Changing a minibinder against an EXOIII domain protein from Malacoplasma iowae

The binder covered a surface of the Malacoplasma iowae EXOIII domain protein made of strands, neighbouring loops and short stretches of helix, where hydrophobic side chains lay among lysines and an arginine. All structures and binding effects described here were computed, and none was measured.

Target sequence: MRDYVAMFILKTILRNKVEIQQVSIVFIHNGSFKYMTRFIKNGVKQSWDAIDVADAFNDLKKVFKDKIIILKNDDNVDLQILQHIFEKKMNEKFDNKIIDISKEAKLKGHKSTKLSSLLKEYDINIKNNRGLPVSVYKSQLLFLLASKMLGIR

Starting binder sequence: QEPEFTDEEYAKAVEIQQIFQEEIMYDEDPDTAEEYAAQMKKAGFSEEDIELFASIYEFEQKRKQ

Predicted starting complex, target first:
Amino acid sequence: MRDYVAMFILKTILRNKVEIQQVSIVFIHNGSFKYMTRFIKNGVKQSWDAIDVADAFNDLKKVFKDKIIILKNDDNVDLQILQHIFEKKMNEKFDNKIIDISKEAKLKGHKSTKLSSLLKEYDINIKNNRGLPVSVYKSQLLFLLASKMLGIR
Amino acid sequence: QEPEFTDEEYAKAVEIQQIFQEEIMYDEDPDTAEEYAAQMKKAGFSEEDIELFASIYEFEQKRKQ
């Protein structure tokens, strides 16, 4: 059975410029959801603990290496970001297999591929009671959505 | 020809969006300028910031079509 990691890239795209704020992953370890998150230096806003994107992905890949990554890859944006970072910033190839929630939703004939619509469709109604960052919470939602939609763990 | 907005206005719009995304993105996926504006109003953003962001967002969405 192959291990899965859900990833959410919190970003803005205006004027075709991508500014990454945070990257989070969620995975199951010993029967419990675990997460890892990194704040990313960008040209607009700097958390004191933000780091360079290459350093962030060097940390994160220790967890997601050889795993299938669950993404919501609308218009292929997230995969292109990952490929760019690995190739141009890390001098590596991004070769993880991905599950694209939006693509899978289209294949199943869902009317809308919006995250909120899919969550309602699959009766996923968890609240962020712990006050987790949005990107961590959304990574968890993507994992649960993939689990219900595709029968994965 | 088409820059209706200055570089400073674009930078401010990105900053507004980044702050917004840290605060409200638990259940809702705003898609249109109107949806963003409504949610930003609930989150307590000023009318001035909302109008700037929504105008730029709408312009960018139309440009992509």
């Amino acid at each position: 059975m192959r291990d899965y990691v859900a990833m959410f890239i919190l970003k803005t795209i205006l004027r075709n410029k991508v500014e990454i704020q945070q990257v989070s992953i969620v995975f199951i370890h010993n029967g419990s959801f675990k997460y890892m998150t990194r704040f990313i230096k960008n040209g607009v806003k700097q958390s004191w603990d933000a780091i360079d994107v290459a350093d962030a992905f060097n940390d994160l890949k220790k967890v997601f290496k050889d795993k299938i990554i669950i993404l919501k890859n609308d218009d292929n944006v997230d995969l292109q970001i990952l490929q760019h970072i690995f190739e141009k910033k890390m001098n590596e190839k991004f070769d993880n297999k991905i599950i694209d929630i939006s693509k899978e939703a289209k294949l199943k004939g869902h009317k809308s591929t919006k995250l909120s619509s899919l969550l309602k469709e699959y009766d996923i109604n968890i609240k962020n009671n712990r006050g987790l960052p949005v990107s961590v919470y959304k990574s968890q939602l993507l994992f649960l959505l993939a689990s219900k939609m595709l029968g994965i763990r | 020809q088409e820059p209706e907005f200055t570089d400073e206005e674009y930078a401010k719009a990105v900053e507004i969006q980044q702050i917004f995304q840290e605060e409200i993105m638990y259940d809702e996926d705003p898609d249109t300028a109107e949806e963003y504006a409504a949610q930003m109003k609930k989150a307590g953003f000023s009318e001035e910031d909302i109008e700037l962001f929504a105008s730029i967002y709408e312009f960018e969405q139309k440009r992509k079509q």

The 65-residue binder laid its first helix across the target's strands. The loop after that helix met target K114 to S116 and V134 to K138, while the third helix reached target L14 and R15. Each candidate was made from, and compared with, the template, meaning the best design so far.

Candidate 1. F to M at position 5, with E to R at position 60, appeared to impair predicted binding severely. Binder F5 had only grazed target R15, whereas E60 had rested against target L14 and hydrogen-bonded to the R15 backbone. The candidate had no reliable pose. An arginine beside target R15 may have been repelled, although the two changes could not be separated.

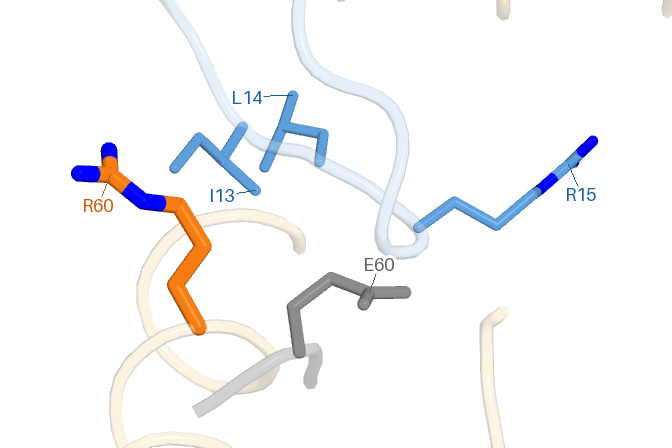
E to R at position 60, overlaid on the template's pose near target I13, L14 and R15, with the old side chain gray, the new one orange and target residues blue. Only one of the repeated predictions is pictured each time, with dashes for its possible hydrogen bonds; the discussion ignores those that don't recur across predictions.

Candidate 2. M to E at position 25 probably left the binder holding the target less tightly in the model. Binder M25, in the loop, had made a backbone hydrogen bond to target K138, and E25 kept no lasting contact. Glutamate has the same backbone atoms, so the side chain presumably helped position the loop.

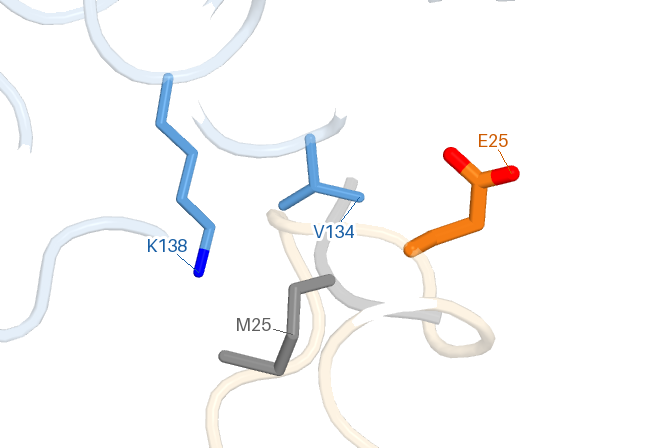
M to E at position 25, with target V134 and K138.

Candidate 3. Following Y to H at position 10 and R to N at position 63, the complex showed greatly impaired predicted binding. Binder Y10 had lain against target R15, and R63 had brushed target R15 and N16. No dependable pose emerged. Histidine's smaller ring may have covered the arginine less well, but that change was not tested alone.

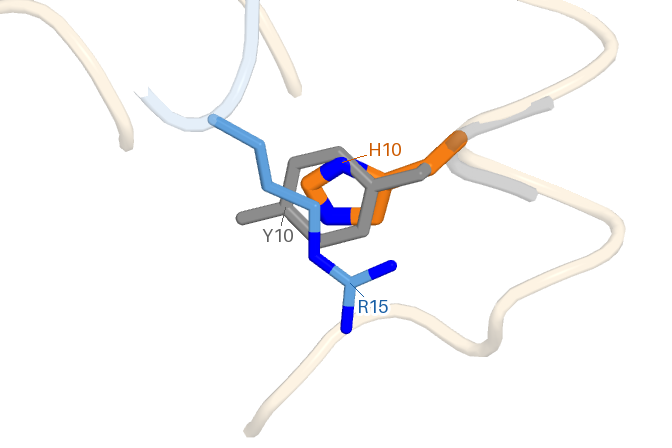
Y to H at position 10, with target R15.

Candidate 4. In the calculations, Y to H at position 26 and E to K at position 60 appeared to compromise binding badly. Binder Y26 had nestled against target N128, V134 and Y137, and the candidate's placement was uncertain. Either a smaller, more polar ring on that patch or another positive charge near target R15 could have been responsible.

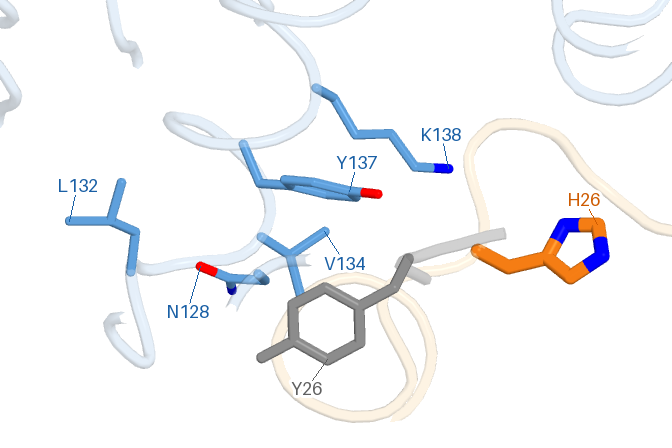
Y to H at position 26, overlaid on the template's pose near target N128, L132, V134, Y137 and K138.

Candidate 5. Q to Y at position 17, with Q to W at position 21, appeared to weaken predicted binding sharply. Binder Q17 had leaned on target T12. Binder Q21 had touched target L10 and hydrogen-bonded to both the target K11 backbone and the target's own Q21. The model found no convincing pose. Tryptophan cannot reproduce an amide's pairing of donor and acceptor, and two bulky rings may also have crowded the strands.

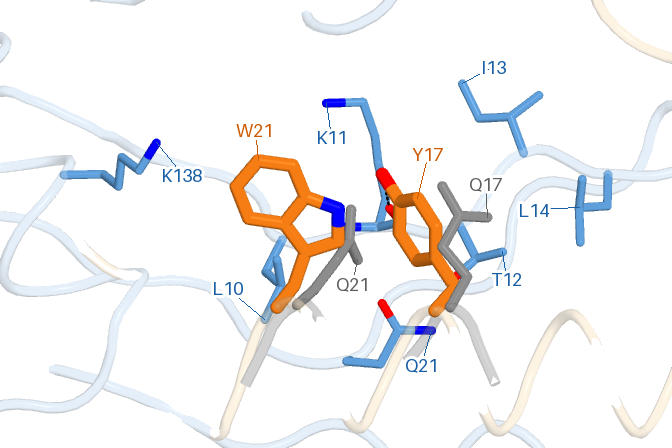
Q to W at position 21 and Q to Y at position 17, with target L10 to L14, Q21 and K138.

Candidate 6. Y to M at position 26, with E to R at position 35, probably loosened the modelled binding. The pair removed the ring beside target V134 and Y137 and reversed the charge of binder E35, which had formed a salt bridge from the second helix to target K114. Either loss was a plausible cause, and the new pose was too uncertain to tell.

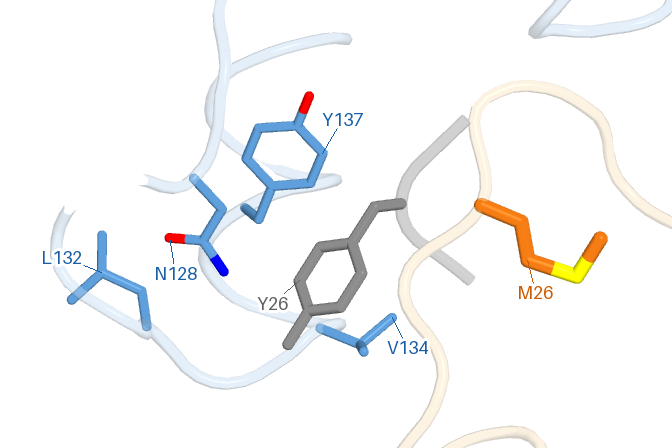
Y to M at position 26, overlaid on the template's pose near target N128, L132, V134 and Y137.

Candidate 7. Following I to H at position 24 and R to E at position 63, the complex showed improved predicted binding, and this became the template. Position 24 made no persistent contact before or after, and E63 gave up the arginine's faint contact with target R15 and N16. Elsewhere, binder D31 gained packing and a salt bridge with target K114, while D29 lost its hydrogen bond to the target S116 backbone. Less positive charge near target R15 may have helped, but neither change was isolated.

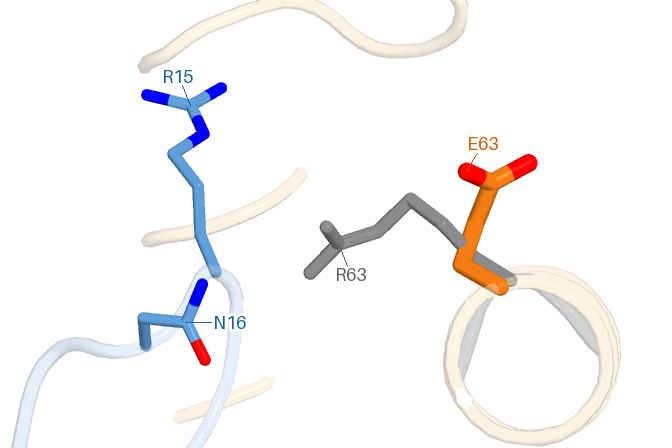
R to E at position 63, with target R15 and N16.

Candidate 8. According to the modelling, A to G at position 13 and I to M at position 19 appeared to compromise binding heavily. These first-helix positions only skimmed target L14 and K45, respectively, both before and after, so contacts did not explain the loss. Glycine tends to destabilize helices, which was one possible cause.

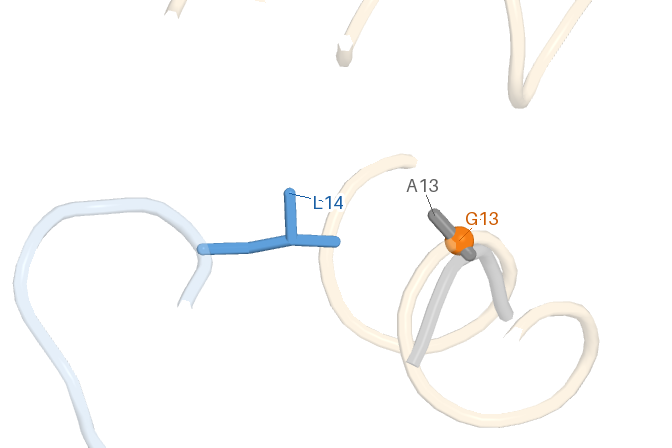
A to G at position 13, with target L14.

Candidate 9. E to Q at position 22, with D to E at position 27, appeared to have little effect on predicted binding. Both original binder residues had been marginal contacts. Q22 now hydrogen-bonded to target Q21, and the longer E27 to target Y137. The new bonds brought no net benefit, perhaps because they merely replaced bonds to water, and the template stayed.

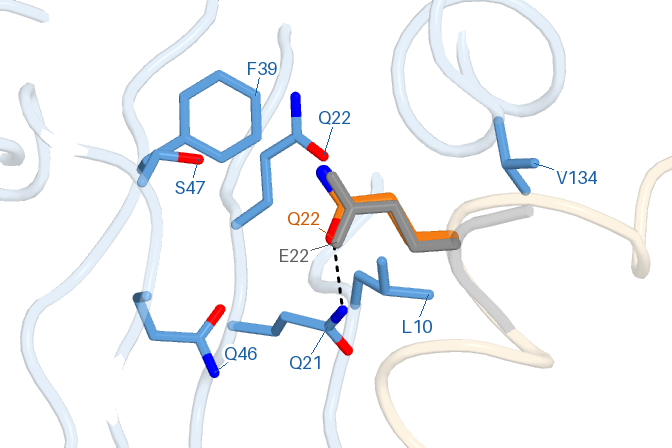
E to Q at position 22, with target residues including L10, Q21, F39 and V134.

Candidate 10. A to S at position 13, with D to V at position 29, probably left the modelled binder gripping far less tightly. Binder A13 had scarcely met target L14, but D29 had hydrogen-bonded to target K114 and L115 and formed a salt bridge with K138. No trustworthy pose remained. Valine offers no charge or side-chain hydrogen bonds, making it a likely culprit, although serine may also have weakened the helix.

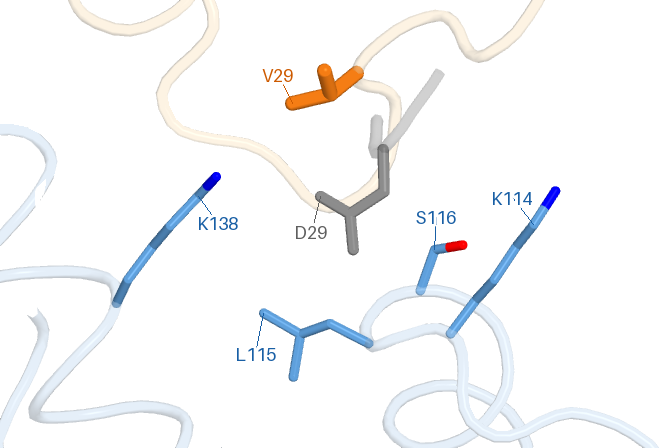
D to V at position 29, with target K114, L115, S116 and K138.

Candidate 11. Following E to Q at position 22 and D to N at position 31, the complex showed essentially unchanged predicted binding, and the template stayed. Binder Q22 made only glancing contacts this time, and uncharged N31 lost the salt bridge to target K114. Binder D29 also lost bonds to target K114 and K138, while the E28 backbone gained one to K138. The D31 salt bridge therefore seemed dispensable.

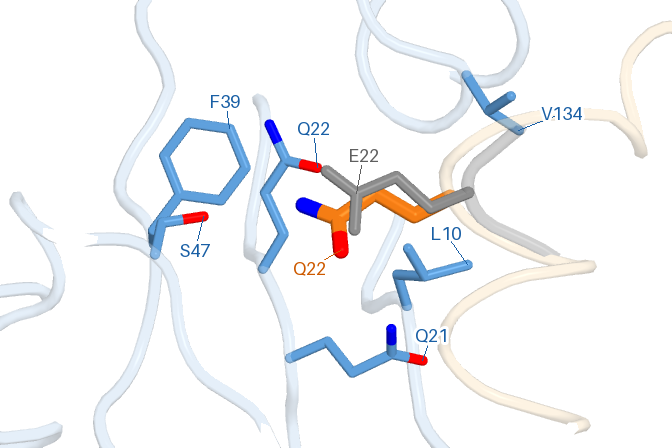
E to Q at position 22, with target L10, Q21, Q22, F39, S47 and V134.

Candidate 12. In the calculations, D to Q at position 7 and Y to W at position 26 appeared to compromise binding. Binder Q7 lost the salt bridge that D7 had made with target R15. W26 spread onto target N128 and P133 and made a backbone hydrogen bond to K138, but lacked the tyrosine's bond to the target L132 backbone. Binder D29 traded its salt bridge with target K138 for bonds to S116. The broader packing apparently did not offset the lost polar contacts.

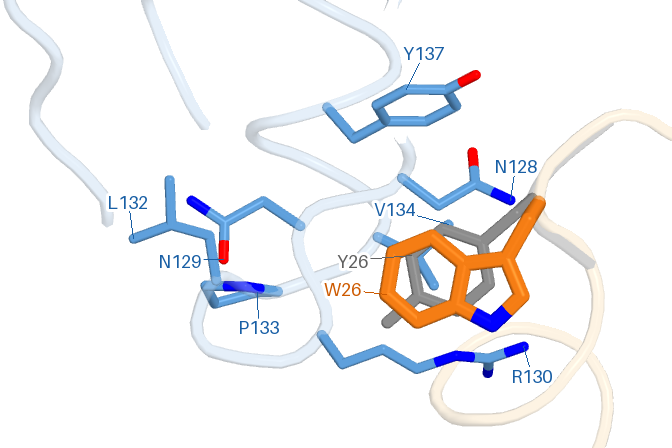
Y to W at position 26, with target residues including N128, L132, P133, V134 and Y137.

Candidate 13. V to I at position 14 appeared to make no real difference to predicted binding, and it was not kept. Like valine, the isoleucine sat against target L14 and V44, although contact with target E19 lapsed. This hydrophobic patch seemed to accept either branched side chain.

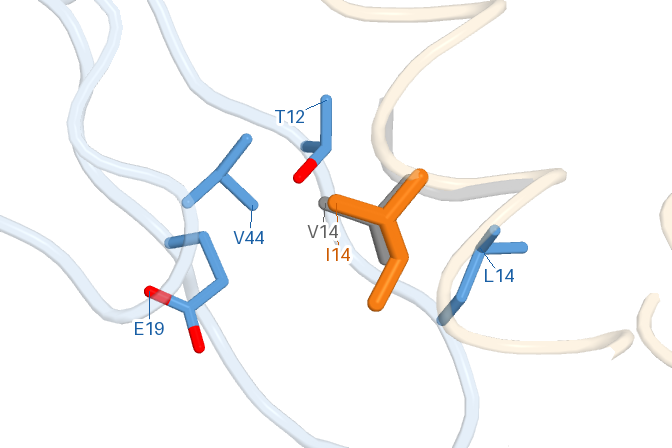
V to I at position 14, with target T12, L14, E19 and V44.

Candidate 14. E to V at position 28 probably left the binder holding the target more tightly in the model, and this became the template. Binder E28 had made no stable contact, and V28 only grazed target K138. Binder D29 regained its bond to the target S116 backbone, while the salt bridges from D29 to target K138 and from D31 to target K114 disappeared. The benefit may have been indirect, with valine restricting the loop or easing repulsion within a run of acidic residues.

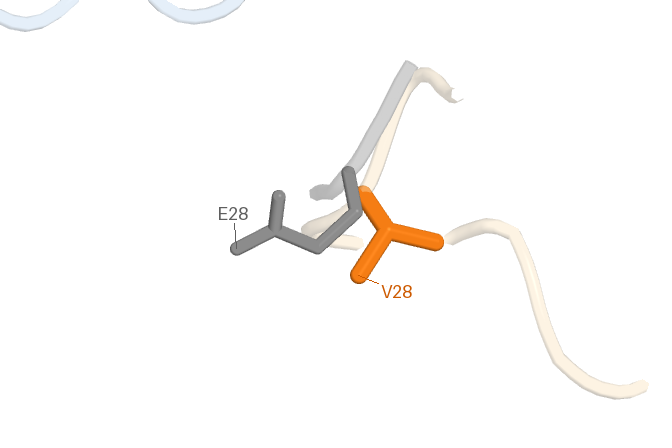
E to V at position 28, with no target residue close enough to be drawn.

Candidate 15. Following Q to L at position 17, the complex showed about the same predicted binding, and the template stayed. Leucine rested on target T12 as glutamine had, and binder Y26 picked up contact with target P133. The amide at position 17 thus seemed unnecessary.

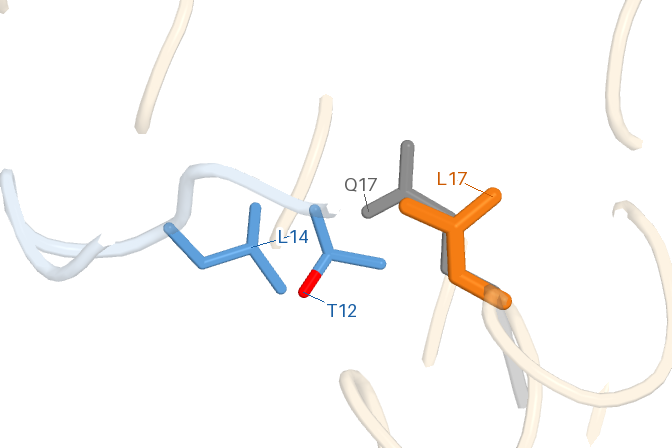
Q to L at position 17, with target T12 and L14.

Candidate 16. According to the modelling, Y to W at position 10 and E to D at position 60 appeared to boost binding, and both were kept. Binder W10 lay against target L14 and R15 as the tyrosine had, and D60 preserved the contact with L14 and the bond to the R15 backbone. Binder V14 lost contact with target E19, and I56 with target L14. No new contact explained the gain, although a broader ring or a shorter, less flexible acid may have fitted better.

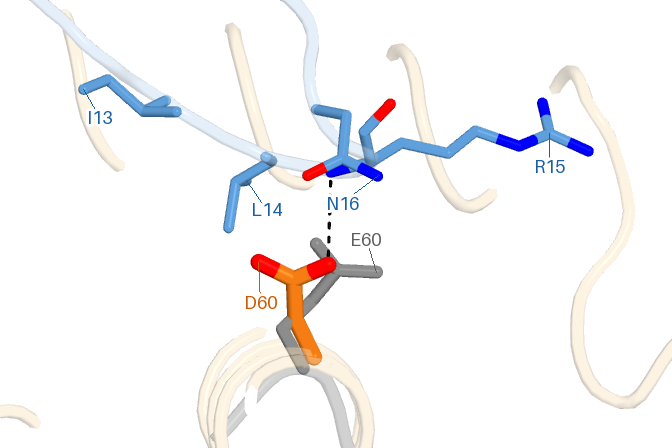
E to D at position 60, with target I13, L14, R15 and N16.

Candidate 16 was the best design overall, with a confidently modelled interface and far better predicted binding than the starting binder. It carried W10, H24, V28, D60 and E63, of which only V28 had been tested alone.

Final binder sequence: QEPEFTDEEWAKAVEIQQIFQEEHMYDVDPDTAEEYAAQMKKAGFSEEDIELFASIYEFDQKEKQ

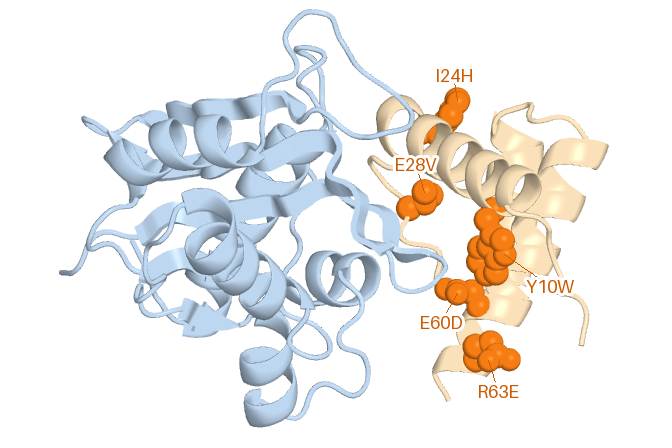
The whole final complex, with the target pale blue, the binder pale orange and side chains that differ from the start as orange spheres.

Around target L14 and R15, the predictions favored a large aromatic at binder position 10, a branched hydrophobic residue at 14, and acids at 7 and 60. Along the strands, the final design kept binder Q18 and Q21 for hydrogen bonding, while position 17 accepted glutamine or leucine. In the loop, the predictions favored M25 over glutamate, Y26 against target V134 and Y137, valine at 28, and D29 beside target K114 to S116, with binder E35 pairing with K114.

The predictions argued against positive charge facing target R15 or K114, bulky rings at binder positions 17 and 21 together, and replacing A13, Y26 or D29. Because those warnings came from paired changes, each remained an inference.